# A minibinder against a lactococcal Imm59 immunity protein

Target, an Imm59 family immunity protein from Lactococcus sp.: MKIKELREYVEDNNPYNELFSILSSSSLTSDQLRLDYKNNQYSVYMTSEKATAEGVQYFDEEPQAVDNFRVRWEAGLRAVKRRQV

Starting binder, 85 residues: GVDKKEVEKKAEEIEKLLKEIDKLADEISKDPKKAKKLDQKKLFKLNQPKPIVGEATTEEDVKLLDKWIEELKAFKKELEEILAQ

Predicted starting complex, target first:
């Protein structure tokens, strides 16, 4: 899956505003799953309640970064969807 | 370096807390009135795999593990209070 396809997939399944950012120039917001590309590296991380990056994982290649983001996204979404009223 | 046995102990604590939270959220979801009180954003955030669990190598990584444990304990208490209503 390419990043463009990942973005479309995530946008189509987004239950809440601003849960994610994929290759966006937007500033960090709190409690957001992000995929960034900088200095020839992809990074995937969850922002803190203070909008800081925590537990950043780095990847040299797009497929690995996309897969890491997708696994995190799907786990979080599954937890929410399983308990929607 | 970081004590690997301490890291493994913290990872086991996180896994235990996630299982307890999962069970509490499922019980809350059986009652639509209580299910409305579930914090969906916290469910999304706290149910994602954390990349440094089991792979923590720095003192900062250990501090992040401790922070996640405290967040999980606080969320567990929140869910217990919802069930008690």
């Amino acid at each position: 899956m390419k990043i463009k396809e990942l973005r479309e997939y995530v946008e189509d399944n987004n239950p809440y505003n601003e849960l994610f950012s994929i290759l966006s120039s937007s500033s960090l917001t709190s409690d957001q799953l992000r995929l960034d590309y900088k200095n020839n590296q992809y990074s995937v991380y969850m922002t803190s309640e203070k909008a800081t990056a925590e537990g950043v994982q780095y990847f040299d290649e797009e497929p690995q970064a996309v897969d890491n983001f997708r696994v995190r996204w799907e786990a979080g979404l599954r937890a929410v969807k399983r308990r929607q009223v | 370096g970081v004590d690997k046995k301490e890291v493994e102990k913290k990872a086991e604590e996180i896994e235990k807390l996630l299982k307890e939270i999962d069970k509490l959220a499922d019980e809350i979801s059986k009652d639509p009135k209580k299910a409305k009180k579930l914090d969906q954003k916290k469910l999304f955030k706290l149910n994602q795999p954390k990349p440094i669990v089991g792979e923590a190598t720095t003192e900062e990584d250990v501090k992040l593990l401790d922070k996640w444990i405290e967040e999980l304990k606080a969320f567990k208490k929140e869910l217990e209070e919802i069930l008690a209503q």

The site centred on a target helix bearing W73, G76, L77, A79 and V80, which formed a largely nonpolar surface with nearby Y16, L19, L33 and M46. Around it lay the target's basic R72, R82 and R83 and acidic E18, D31, E49 and E54. The binder laid helix 3 across the middle, with helix 1 on one flank and a loop and helix 4 on the other.

All structures and outcomes here are a model's predictions, unverified by experiment. Each variant was built on the reference, meaning the best design up to that point.

## Helix 3 and the central surface

The first variant was L43F, at a binder leucine that only grazed target A79, V80 and R83. It was predicted to perform worse than the reference. No reliable binding mode emerged, perhaps because the rigid ring did not fit against the target helix.

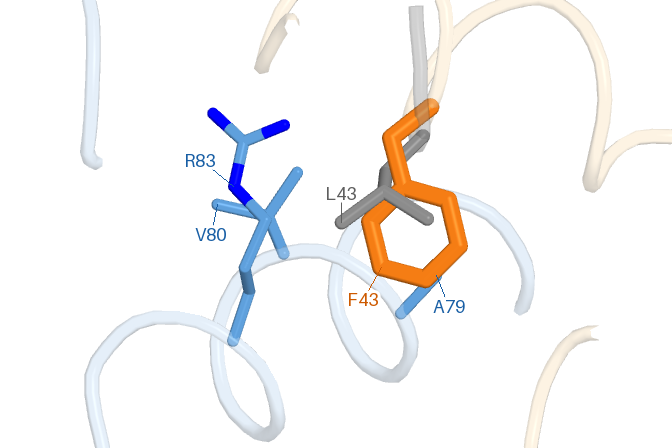
Binder L43F beside target A79, V80 and R83, with the old side chain gray, the new one orange and target residues blue, as in all the close-ups. Each close-up shows one of several predicted models, with close polar atoms joined by dashes; the text follows the consensus of the predictions, so the two can differ.

In S29D/F44R, the binder's serine had touched target R83, and its phenylalanine had rested on target L19, M46, W73, G76 and L77. The variant showed a large loss of predicted affinity and could not be placed with confidence. Burying arginine's charge in a nonpolar patch is the likelier cause, though the changes were not separated.

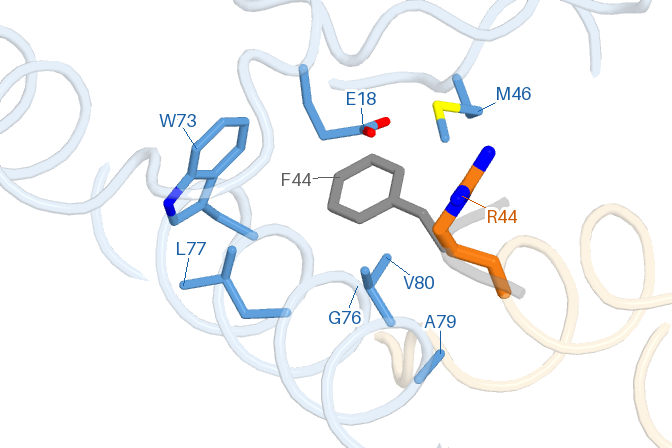
Binder F44R near target M46, W73, G76, L77 and V80.

Q48E altered a binder glutamine lying against target R72. The swap was predicted to leave binding about as strong, and it was not kept. The glutamate formed a salt bridge with R72 and touched target M46, but the cost of stripping water from the charge may have cancelled the gain.

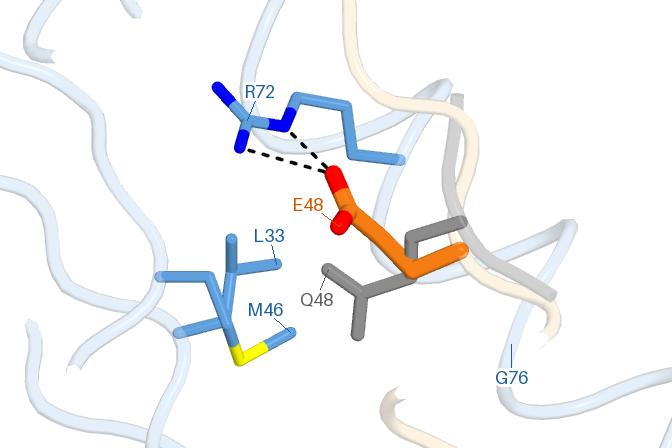
Binder Q48E with target L33, M46, R72 and G76.

F44M returned to the binder's ring over target L19, M46, W73, G76 and L77. For predicted binding it was beneficial, and it became the reference. Methionine gave up M46 but reached target Y16 and V80, while binder L43 settled against target A79 and V80. A flexible, unbranched side chain probably followed this surface better than a flat ring.

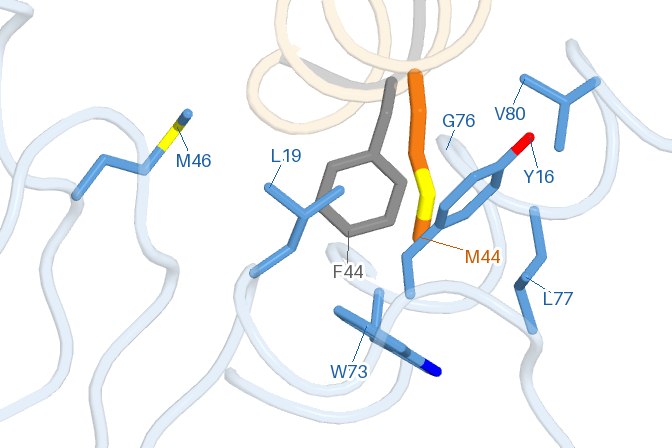
Binder F44M among target Y16, L19, M46, W73, L77 and V80.

Next came Q48F/L72N. Binder Q48 now touched target L33, M46 and R72, while binder L72 had no lasting contact. The pair was expected to strengthen the complex and was carried forward. The phenylalanine lay against target L19, L33, M46, W73 and G76, covering part of the surface that F44 had once occupied. Binder N72 stayed off the target, so burial of the ring is the natural explanation, although it was not tested alone.

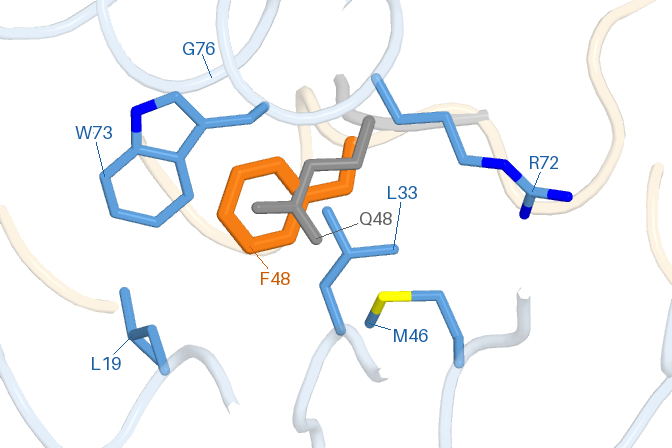
Binder Q48F with target L19, L33, M46, R72, W73 and G76.

## The flanks and their links to helix 3

I52E/L64P changed a binder loop residue touching target R72 and a helix 4 residue touching target E54. This form was predicted to perform far worse than the reference, with no credible docked arrangement. Proline may have disrupted helix 4, or the loop may have needed its nonpolar side chain.

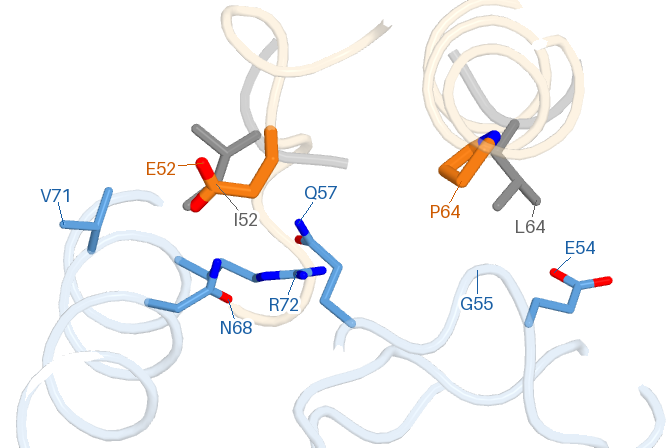
Binder I52E/L64P laid onto the earlier pose, near target E54, Q57 and R72.

D22G/K41G/E55S changed three charged binder residues. D22 had paired with target R82 and R83, K41 had paired with target E18 while lying along Y16 and L19, and E55 had hydrogen-bonded to target Q57. Computed affinity fell steeply. G22 kept only a backbone hydrogen bond to R83, and G41 and S55 scarcely reached the target. The lost polar contacts and the loosening of helices by glycine could both have contributed.

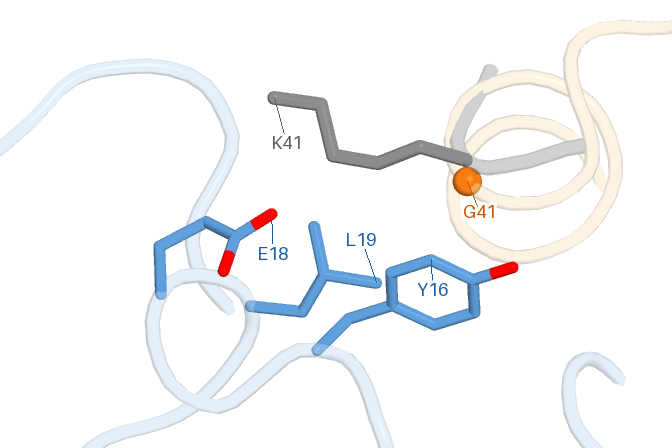
Binder K41G beside target Y16, E18 and L19.

In Q40T/F48L, the binder's glutamine had brushed target Y16, V80, R83 and Q84, and its phenylalanine had covered target L19, L33, M46, W73 and G76. The swaps left a much weaker binder in the model. T40 hydrogen-bonded to Y16 and touched R83, but L48 no longer reached L19 or G76. Leucine may have underfilled the space, though threonine's poor fit to helices could also have mattered.

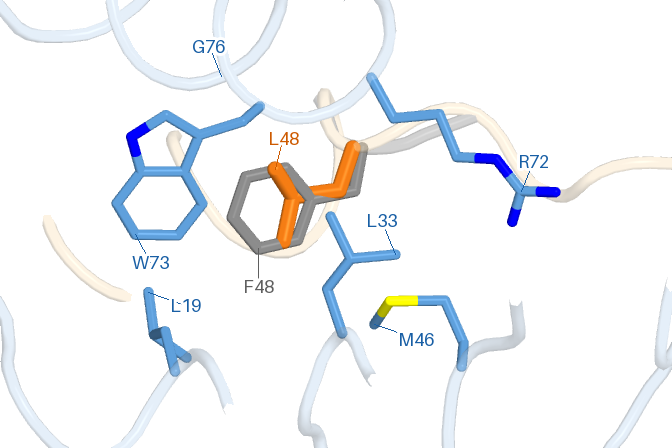
Binder F48L with target L19, L33, M46, W73 and G76.

S29N/Q40L/E70K involved binder S29, by now only marginally touching target R83, the loosely placed Q40, and E70, which had no stable contact. The combination was predicted to be beneficial and became the reference. N29 rested against R83, L40 lay on target V80 and R83, and K70 stayed clear. Leucine plausibly extended the nonpolar contact, but no single change can be credited.

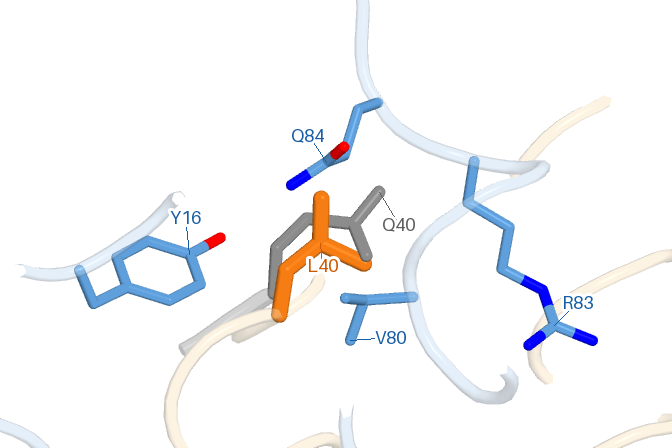
Binder Q40L near target Y16, V80, R83 and Q84.

K45E/E55R reversed two binder charges, at the salt bridge to target D31 and the hydrogen bond to target Q57. It was expected to weaken the complex greatly, and no dependable pose was found. E45 would have faced the like charge of D31, a plausible cause, though R55 may have contributed.

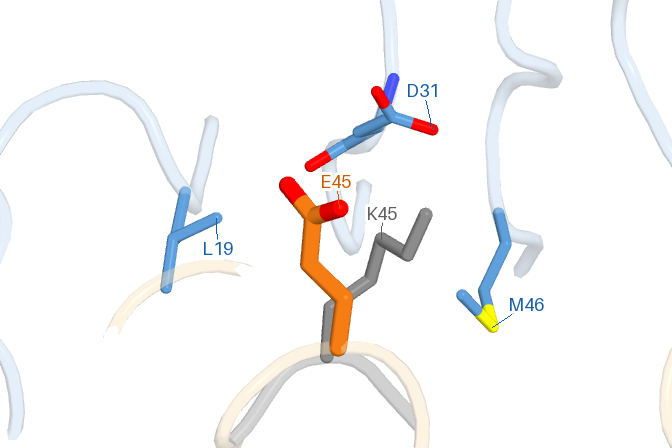
Binder K45E laid onto the earlier pose, beside target L19, D31 and M46.

A25E replaced a helix 1 alanine of the binder that sat against target R83. This form was predicted to perform far worse than the reference. The glutamate did form a salt bridge with R83, but binder L40 lost target V80. The longer side chain may have crowded the arginine and shifted the packing nearby, so that a new ion pair was no net gain.

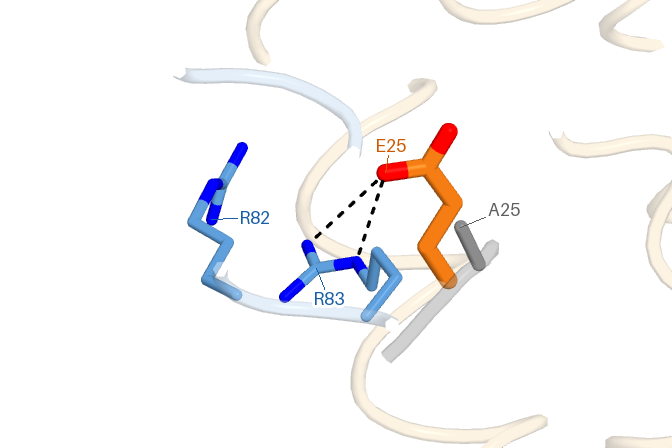
Binder A25E with target R82 and R83.

## Helix 3, the adjoining loop and the target helix

F48H/P51Y/I52T changed the binder's central ring, a proline against target V71, R72 and A75, and an isoleucine against R72. Predicted affinity dropped sharply, and the binder could not be positioned reliably. Histidine is more polar than phenylalanine and would probably suit the central surface less, while replacing proline may have reshaped the loop.

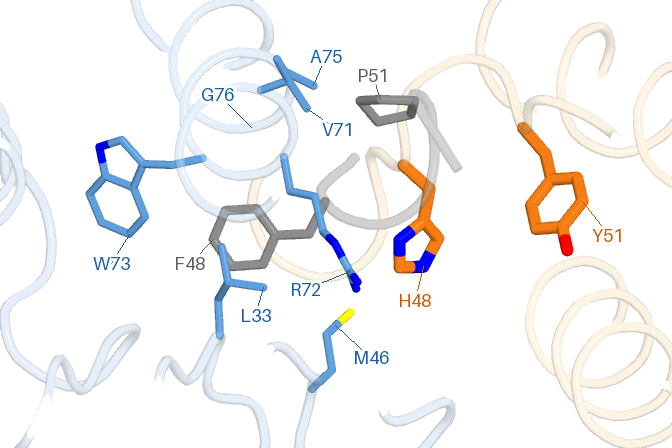
Binder F48H/P51Y laid onto the earlier pose, with target L33, M46, V71, R72, W73 and A75.

K45Q/F48Y altered the binder lysine paired with target D31 and the ring beside target L19, L33, M46 and W73. The swaps were predicted to give a much weaker binder, and no convincing complex formed. Glutamine could not keep the salt bridge, and tyrosine's hydroxyl may have lacked room or a partner. Either could account for the result.

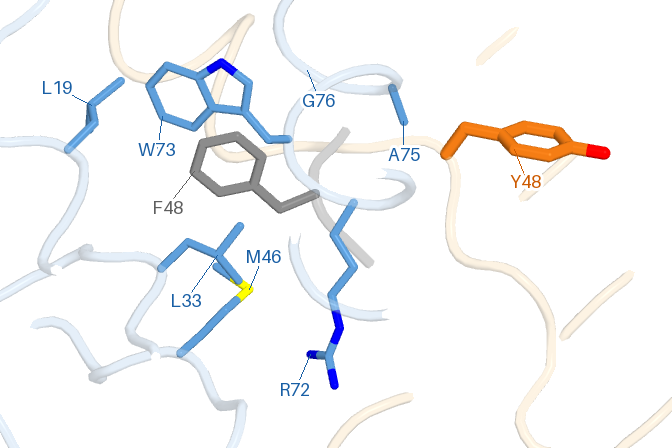
Binder F48Y laid onto the earlier pose, among target L19, L33, M46, W73 and G76.

In A25V/K41Q/M44L, the binder's alanine had touched target R83, its lysine had paired with target E18, and its methionine had spanned target P15, Y16, L19, W73, G76, L77 and V80. The set was strongly detrimental to predicted binding and gave no trustworthy pose. Added bulk at 25, lost charge at 41 and branching at 44 were all possible causes.

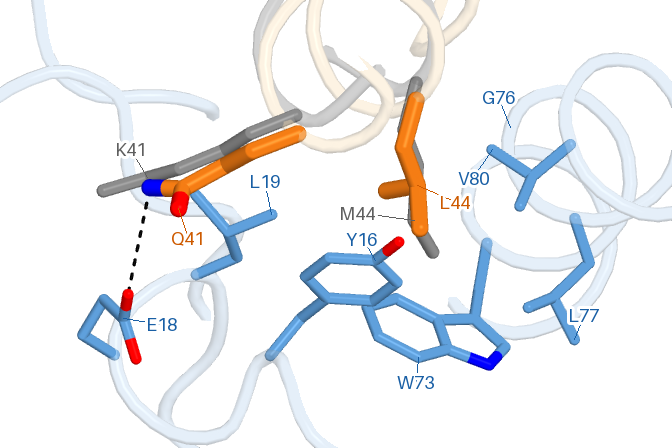
Binder M44L and K41Q near target Y16, E18, L19, W73, L77 and V80.

I52V shortened the binder loop residue touching target R72. It was expected to leave the complex about as stable, and the reference stayed. Valine only skimmed target Q57, and binder P51 lost target V71, R72 and A75. However, binder F48 gained packing and a backbone hydrogen bond with R72, and binder N47 reached A75, which apparently compensated.

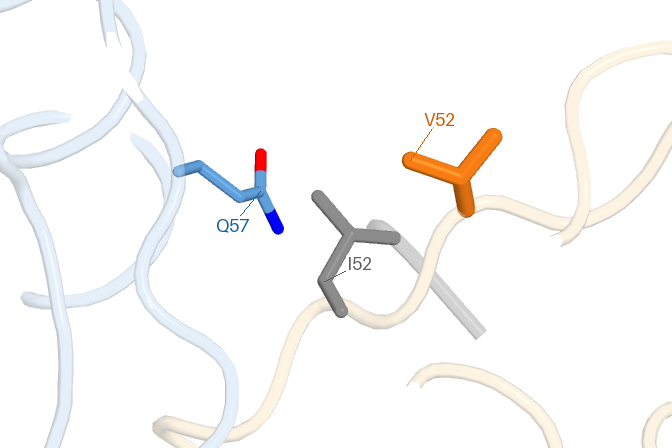
Binder I52V near target Q57, with the old binder laid onto the new pose.

K41P replaced the binder lysine that lay along target Y16 and L19 and paired with E18. It was predicted to perform worse than the reference. Proline kept only Y16, and farther along, binder P49 shifted from target M46 to R72. Loss of the salt bridge and the long aliphatic chain probably mattered, as might strain in helix 3.

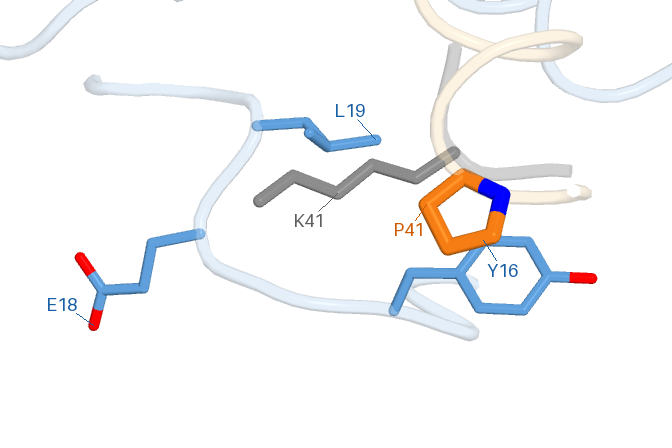
Binder K41P beside target Y16, E18 and L19.

A25I/L43M/L64M changed binder residues touching target R83, target A79 and V80, and target E54, respectively. It showed a large loss of computed affinity. I25 still touched R83, M43 moved onto R83, and M64 moved to target G55. Binder D22 lost its backbone hydrogen bond to R83, D26 its salt bridge to R83, and L40 its contact with V80. Crowding around the arginine would fit all the larger residues tried at 25, though only A25E isolated that position.

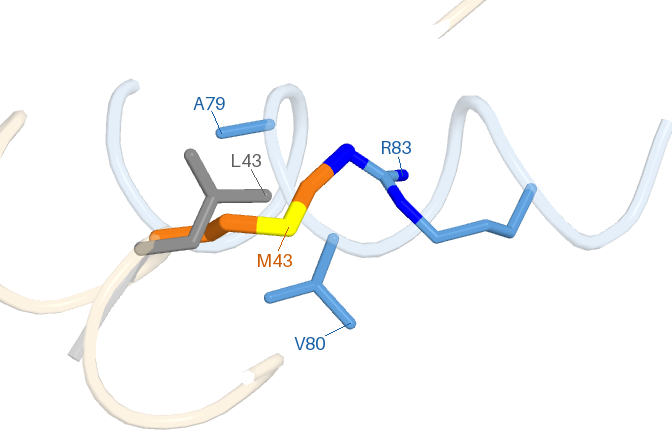
Binder L43M with target A79, V80 and R83.

## The complete interface

The best design was the reference established by S29N/Q40L/E70K, which also carried F44M and Q48F/L72N. It was predicted to bind far better than the starting design, with a confidently modelled interface.

Final binder: GVDKKEVEKKAEEIEKLLKEIDKLADEINKDPKKAKKLDLKKLMKLNFPKPIVGEATTEEDVKLLDKWIKENKAFKKELEEILAQ

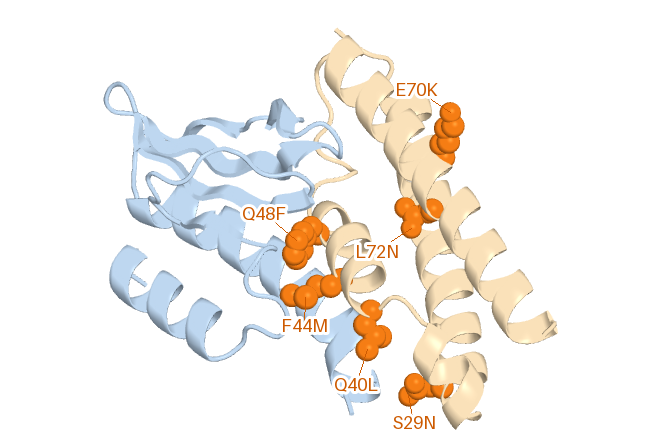
The final complex, with the target pale blue, the binder pale orange and side chains that differ from the start as orange spheres.

The predictions favor a nonpolar core on binder helix 3: flexible methionine at 44 across target Y16, L19, W73, L77 and V80, phenylalanine at 48 against target L33, M46 and W73, and leucines at 40 and 43 near target V80. Around it, they favor lysines at binder 41 and 45 for target E18 and D31, and aspartates at binder 22 and 26 for target R82 and R83, with a small alanine at 25. Much of this rests on combined changes, and the evidence is cleanest at 25, 41, 43 and 44. The loop tolerated valine at 52, while the salt bridges from binder K67 to target E49 and E54 went untested.

The predictions argue against bulk at 25, a large ring at 43 and proline at 41. Less directly, they disfavor charge at 44, leucine or polar rings at 48, loss of the positive charge at 45, and glycine or proline at helical contact positions. New salt bridges from 25 or 48 to the target's arginines brought no predicted gain, whereas every improvement included a better-placed nonpolar side chain on helix 3.